A histidine sits near the start of the long strand that runs through this site on the FAS1-like dehydratase domain-containing protein from Sneathiella. The binder was a 64-residue minibinder. All structures and outcomes here were computed, so every statement about binding is a prediction, untested by measurement.

Target sequence: MLTFDKLQPGNNLGTNAQTFNDASAEQWCELFPADKELLPDLPPSMISAITMRAFLATVQPRPKGNIHGTQEFKVHKLPQVGDEITTTTYCREKETRKNNNWVYFETKSHDQNGDLLFTGFMGIIWGG

Starting design: MKKYILKLEPIDDDDDEKLFIIIDDDLEPEPIKEEDLEDDKENQKVVGAFRNGKRRFRLRQIEL

A model of the two together, with the target as the first chain:
Amino acid sequence: MLTFDKLQPGNNLGTNAQTFNDASAEQWCELFPADKELLPDLPPSMISAITMRAFLATVQPRPKGNIHGTQEFKVHKLPQVGDEITTTTYCREKETRKNNNWVYFETKSHDQNGDLLFTGFMGIIWGG
Amino acid sequence: MKKYILKLEPIDDDDDEKLFIIIDDDLEPEPIKEEDLEDDKENQKVVGAFRNGKRRFRLRQIEL
Repeated sequence: MLTFDKLQPGNNLGTNAQTFNDASAEQWCELFPADKELLPDLPPSMISAITMRAFLATVQPRPKGNIHGTQEFKVHKLPQVGDEITTTTYCREKETRKNNNWVYFETKSHDQNGDLLFTGFMGIIWGG
Repeated sequence: MKKYILKLEPIDDDDDEKLFIIIDDDLEPEPIKEEDLEDDKENQKVVGAFRNGKRRFRLRQIEL
């Protein structure tokens, strides 16, 4: 169990790989036809979906009751159809404010060539 | 390509900039609605929308 005490700033919590290909682009654009004109660039909302999937897959096991409080992304290079997106999740900071144990994670997503695509910064009130 | 920030924020005026979403799979992407937009600002635009229950959130692009 990744309790608040076990999470340490600086730790690499794991890596998750996801492919953005013709099939995943087609599935997304069936749901959101207006995003078709953005292809072959990754639609912006997929950045959030990819990041959250990577976080949930790597930061395990989690206590119940974790509350997502803040989310920001920095986009350096937008993925394109055909890219493999590898996301690594780091614990960056812990802060206890009043009755809340905040943990801040950074995700870093790179393409198959090792180029940095986007980073996410998440603030979470930790439940355990 | 020019670098930029994406910020996820609630559309209502509760606690500004705080999401307060239980971590799970329930943050569902949605089409952007006109009510998700604000008056244009020189360096910002809304590029995505999401829903969690009856609460709605927008993804705002901010140019650096």

That histidine, His68, lay in the target strand running from Ile67 to Val75. The binder's first strand made backbone hydrogen bonds to the Gln71 to Val75 portion, and a binder loop did the same from Asn66 to Gly69. Other binder residues rested on the target's helices and on its Phe32. Each mutant was built on the working design, meaning the best one so far, and compared with it.

The first mutant had proline in place of Ala49, a residue of the binder's second strand that only grazed the target's Ser45. The complex was predicted to bind far less tightly than the starting design. The mutant could not be placed reliably on the target. Proline lacks an amide hydrogen and restricts the backbone, so it probably distorted the strand.

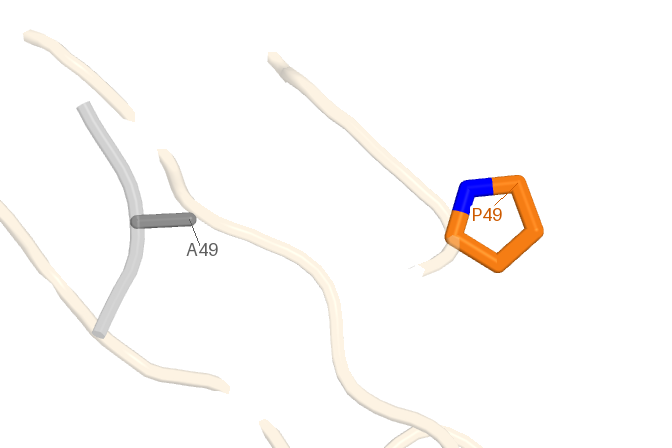
Proline in place of Ala49, laid onto the earlier pose, with the old side chain gray and the new one orange; target residues, blue in these close-ups, are too distant to appear here. These views use one predicted model apiece and draw its polar contacts as dashes; only those that persist from model to model count as bonds in the text.

Next came threonine in place of Leu8, which lay against the target's Gln71 and shared a backbone hydrogen bond with it. According to the model, this greatly decreased binding. No dependable binding position emerged. Threonine usually suits strands, so the likelier problem was the loss of leucine's longer, nonpolar side chain.

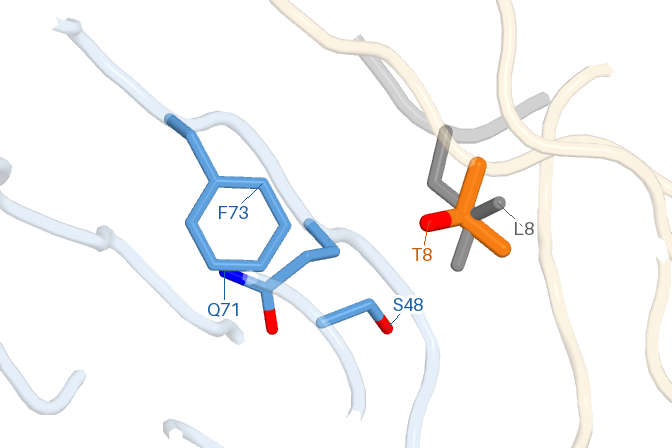
Threonine in place of Leu8, with target residues Ser48, Gln71 and Phe73.

Phenylalanine was tried in place of Leu19, a binder loop residue that covered the target's His68, Gly69 and Thr70 and hydrogen-bonded to the Gly69 backbone. The modelled complex appeared much less stable, and its arrangement was uncertain. A rigid ring may not have fitted where the loop ran so close to the target's backbone.

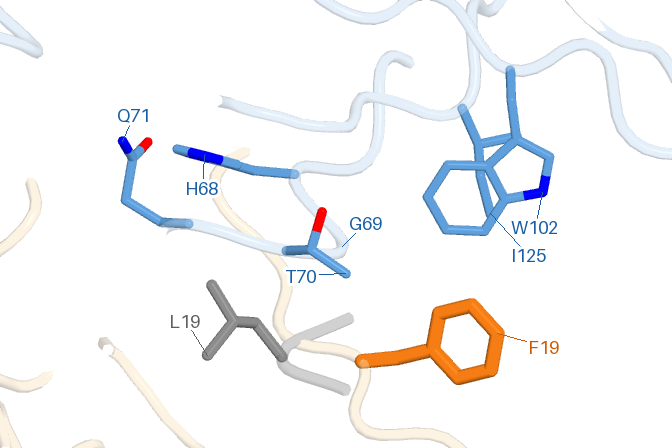
Phenylalanine in place of Leu19, with target residues including His68, Gly69, Thr70 and Trp102.

One mutant combined glutamate in place of Lys3 with phenylalanine in place of Tyr4. Lys3, just before the binder's first strand, had brushed the target's Val75 and His76, while Tyr4 leaned on Val75 and bonded to its backbone. Predicted affinity went up, and this became the working design. Glu3 lay against His76 and hydrogen-bonded to it, and Phe4 kept the Val75 contacts while also reaching the target's Leu78. Binder residues Ile5, Leu6 and Ile21 gained contact with Lys74, Pro44 and His68 respectively, though Leu59 left Pro44. An acid plausibly suited the histidine, and a ring without a hydroxyl the nonpolar patch, but this mutant could not divide the credit.

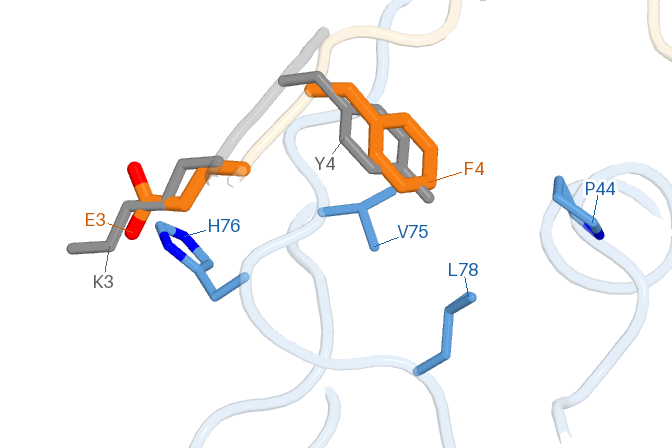
Glutamate in place of Lys3 and phenylalanine in place of Tyr4, with target residues Pro44, Val75, His76 and Leu78.

Aspartate was then put in place of Glu17, a binder loop residue with no lasting target contact. The complex was predicted to bind about as tightly as the working design, which was retained. Asp17 also stayed clear of the target, so shortening the acid presumably mattered little.

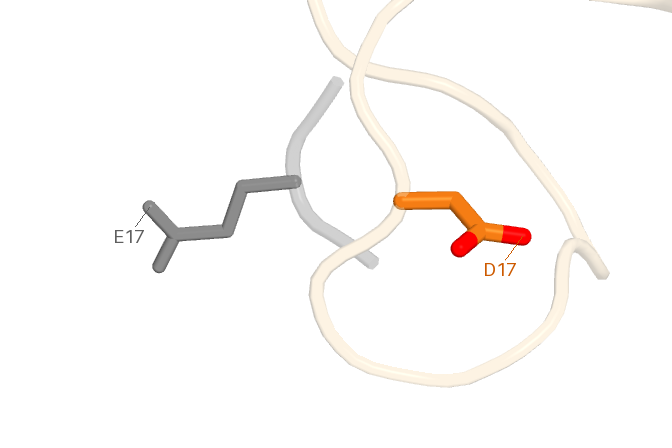
Aspartate in place of Glu17, with the old binder laid onto the new pose and no target residue near enough to draw.

Another mutant had threonine in place of Ile22, which sat in the same loop and lightly touched the target's Asn66. The model left binding essentially unaffected, and the mutation was not kept. Thr22 skimmed Asn66 and Ile67. A side chain so loosely engaged could apparently be polar or nonpolar.

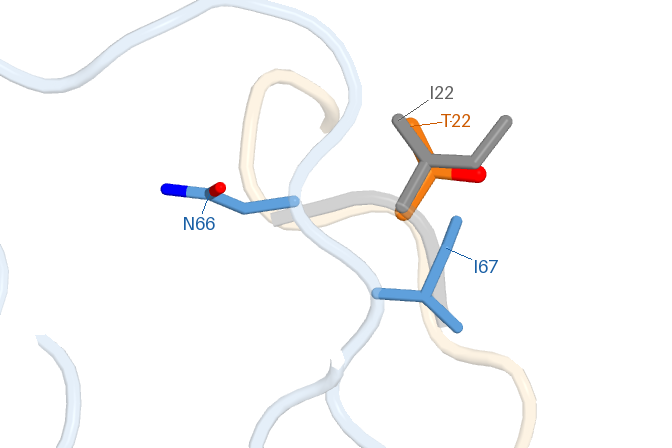
Threonine in place of Ile22, with target residues Asn66 and Ile67.

Lysine in place of Phe4 was paired with serine in place of Ile5. In the binder's first strand, Phe4 had rested on the target's Val75 and Leu78, and Ile5 on Glu72 and Lys74. Carrying both mutations, the modelled complex appeared far less stable. It had no trustworthy bound arrangement. Losing adjacent hydrophobic side chains likely undermined the strand pairing, although neither mutation could be blamed individually.

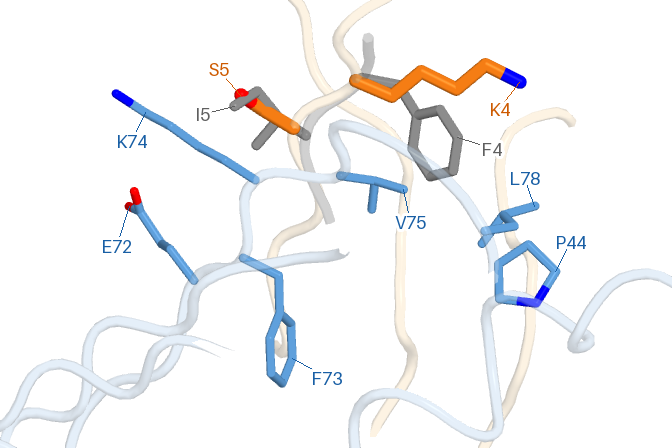
Lysine in place of Phe4 and serine in place of Ile5, with target residues including Glu72, Lys74, Val75 and Leu78.

Serine went in place of Phe50, whose ring extended from the binder's second strand onto Ser45 and Ser48 in a target helix. Predicted affinity fell sharply, and the model could not settle where the binder sat. Small serines leave room for a large side chain to lie against a helix, and removing the ring probably left a gap. It may also have weakened the binder's own fold.

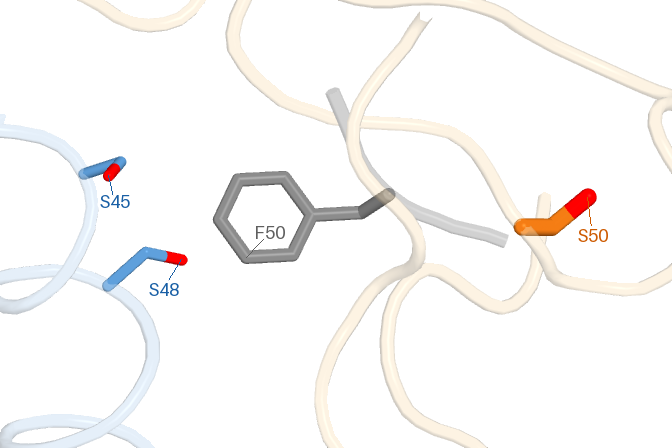
Serine in place of Phe50, laid onto the earlier pose, with target residues Ser45 and Ser48.

Position 8 was revisited with glutamine in place of Leu8, the binder's partner for the target's Gln71. The complex was predicted to bind less tightly than the working design. Gln8 kept both the backbone bond and the contact with Gln71, but the binder's Leu19 came away from Gly69 and Thr70. New contacts, from Phe4 to the target's Pro44, Phe20 to Gly69 and a salt bridge from Asp25 to Arg62, did not compensate. Taken with the threonine result, this suggested that position 8 preferred a nonpolar side chain.

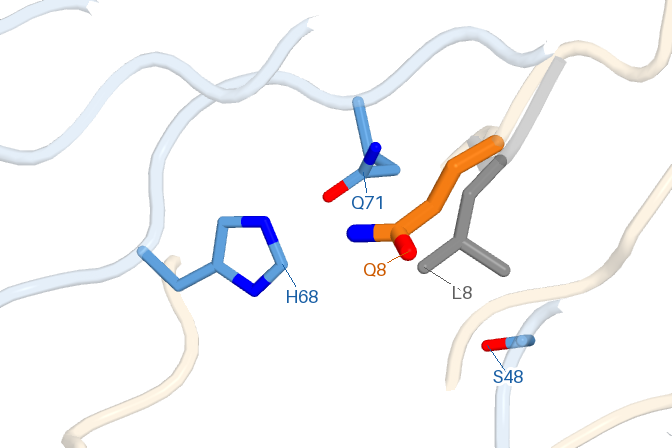
Glutamine in place of Leu8, with target residues Ser48, His68 and Gln71.

Tyrosine was tested in place of Glu3, which lay against the target's His76 and hydrogen-bonded to it. According to the model, binding decreased greatly. The mutant had no reliable placement on the target. A bulky, neutral ring was presumably a poor substitute for a flexible acid beside that histidine.

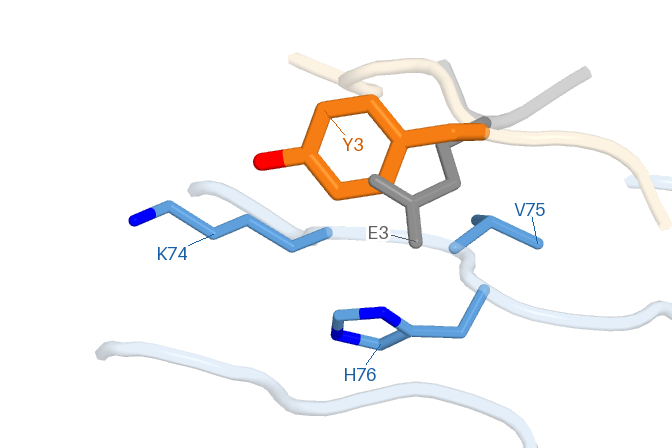
Tyrosine in place of Glu3, with target residues Lys74, Val75 and His76.

Leucine in place of Phe4 came together with tyrosine in place of Glu30. Phe4 had covered the target's Val75 and Leu78, whereas Glu30, in a binder loop, had only skirted Phe32. The modelled complex appeared less stable than the working design. Leu4 held on to Val75 and its backbone but no longer reached Leu78, and Tyr30 remained marginal to Phe32. The shorter reach at position 4 was a plausible cause, though the tyrosine could also have contributed.

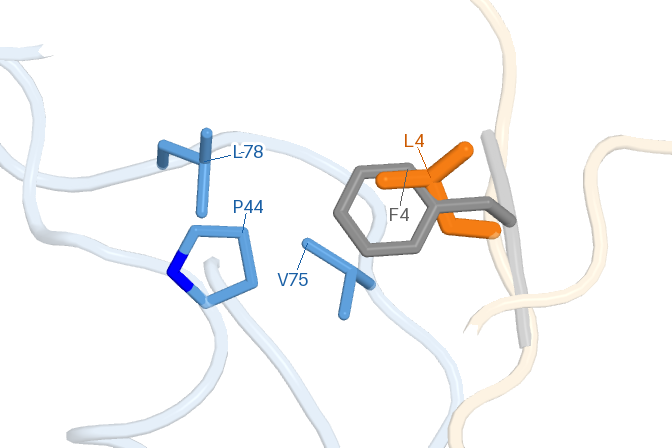
Leucine in place of Phe4, with target residues Pro44, Val75 and Leu78.

Leucine was also tried in place of Ile5, which lay across the target's Glu72 and Lys74. Predicted affinity stayed about level, and the working design kept its isoleucine. Leu5 touched Lys74 but not Glu72. A similarly sized hydrophobic residue, probably resting on the aliphatic stem of the lysine, seemed sufficient.

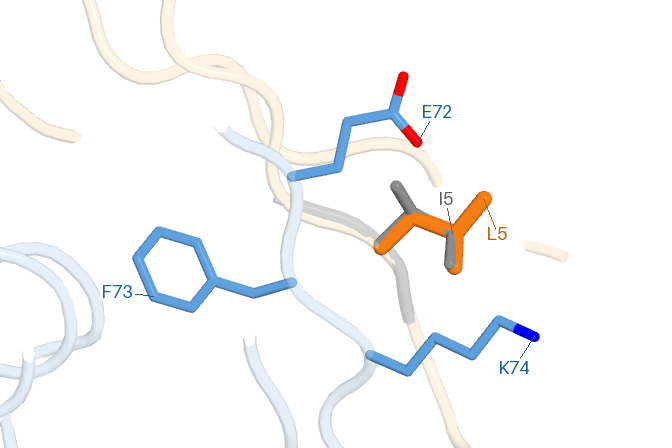
Leucine in place of Ile5, with target residues Glu72, Phe73 and Lys74.

The next mutant had arginine in place of Glu3, the hydrogen-bond partner of the target's His76. The complex was predicted to bind far less tightly than the working design. Arg3 made only glancing contact with Val75 and His76, and the hydrogen bond was gone. The binder's Met1 also lost His76, and Ile5 lost Lys74. A positive charge was probably unwelcome near the target's Lys74 and Lys77.

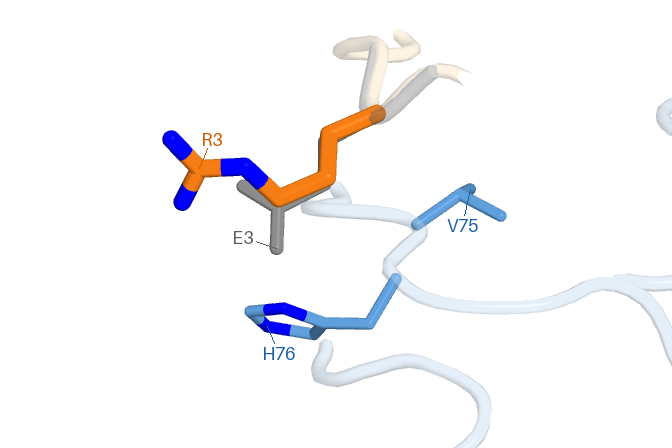
Arginine in place of Glu3, with target residues Val75 and His76.

Lysine in place of Glu3 was combined with glutamate in place of Gln44. Glu3 had bonded to the target's His76, while Gln44, in the binder's second strand, had no consistent target contact. According to the model, the pair decreased binding. Lys3 still lay against His76 but without the hydrogen bond, Ile5 lost the target's Lys74, and Glu44 stayed out of the interface. The contacts pointed to position 3, without excluding an effect of Glu44.

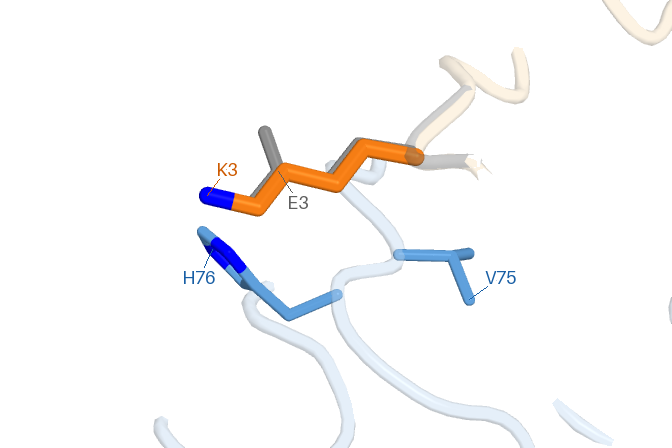
Lysine in place of Glu3, with target residues Val75 and His76.

Isoleucine was put in place of Glu30, which sat between the binder's Pro29 and Pro31 and just brushed the target's Phe32. With this mutation the modelled complex appeared more stable, and it became the working design. Ile30 touched Phe32 just as lightly, so the contacts did not explain the gain. Removing a charge near an aromatic patch, or stiffening the loop, may have helped.

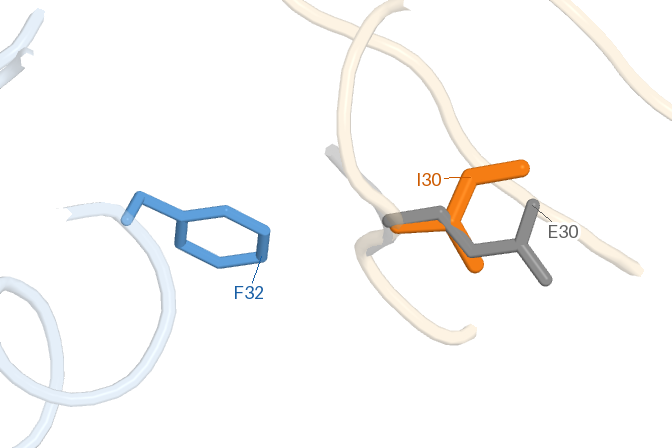
Isoleucine in place of Glu30, with target residue Phe32.

On that new background, lysine alone went in place of Glu3, which hydrogen-bonded to the target's His76. Predicted affinity went down. Lys3 touched His76 without bonding to it, while the binder's Met1 lost Val75 and Ile5 lost Lys74. Because this single mutation restored the starting residue, it showed that glutamate contributed in its own right, probably through its hydrogen bond and negative charge.

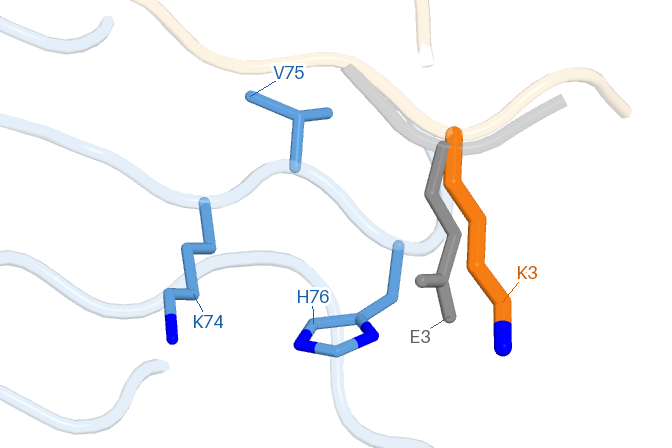
Lysine in place of Glu3, with target residues Lys74, Val75 and His76.

Lysine in place of Glu3 was also paired with glycine in place of Ile21. Glu3 had engaged the target's His76, and Ile21, in a binder loop, had lain against His68 and bonded to its backbone. The complex was predicted to bind far less tightly than the working design. Lys3 again touched His76 without a hydrogen bond, and Gly21 kept the backbone bond but no longer covered His68. The binder's Met1 lost Val75 and His76, and Ile5 lost Lys74. New contacts from Leu19 to the target's Ile67 and Ile125, and a backbone bond from Phe20 to His68, did not offset this. The drop exceeded that for lysine alone, suggesting an added cost from the missing side chain or a floppier loop.

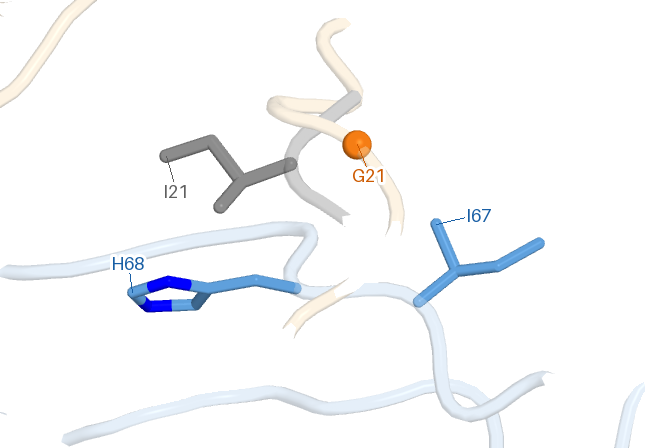
Glycine in place of Ile21, with target residues Ile67 and His68.

The best design overall carried glutamate in place of Lys3, phenylalanine in place of Tyr4 and isoleucine in place of Glu30. It was predicted to bind far better than the starting design, and its interface was modelled with confidence.

Final design: MKEFILKLEPIDDDDDEKLFIIIDDDLEPIPIKEEDLEDDKENQKVVGAFRNGKRRFRLRQIEL

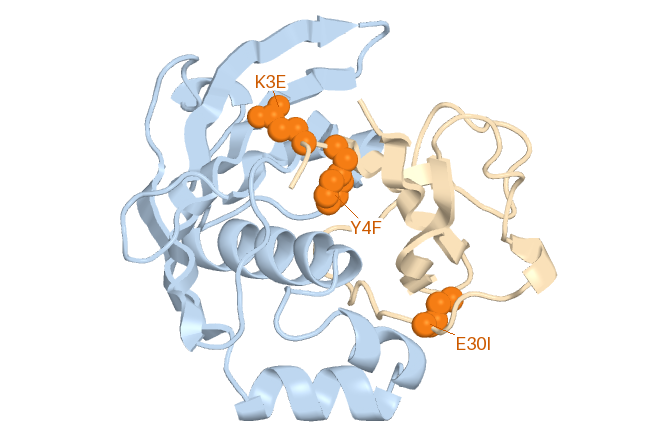
The final complex, with the target pale blue, the binder pale orange and the side chains that differ from the start shown as orange spheres.

For this target, the predictions favored a binder that followed the long strand, with backbone hydrogen bonds from binder positions 4, 6 and 8 to Val75, Phe73 and Gln71, and from 19, 21 and 23 to Gly69, His68 and Asn66. They favored glutamate at position 3 for His76, phenylalanine at 4 for Val75 and Leu78, isoleucine or leucine at 5, and leucine at 8 and 19. Isoleucine was preferred at 21 over His68 and at 30 near Phe32, as was a large ring at 50 against Ser45 and Ser48. Positions 17 and 22 tolerated the modest changes tried. The predictions disfavored a positive or aromatic residue at 3, polar residues at 8 or at 4 and 5 together, a ring at 19, glycine at 21, proline at 49 and a small polar residue at 50.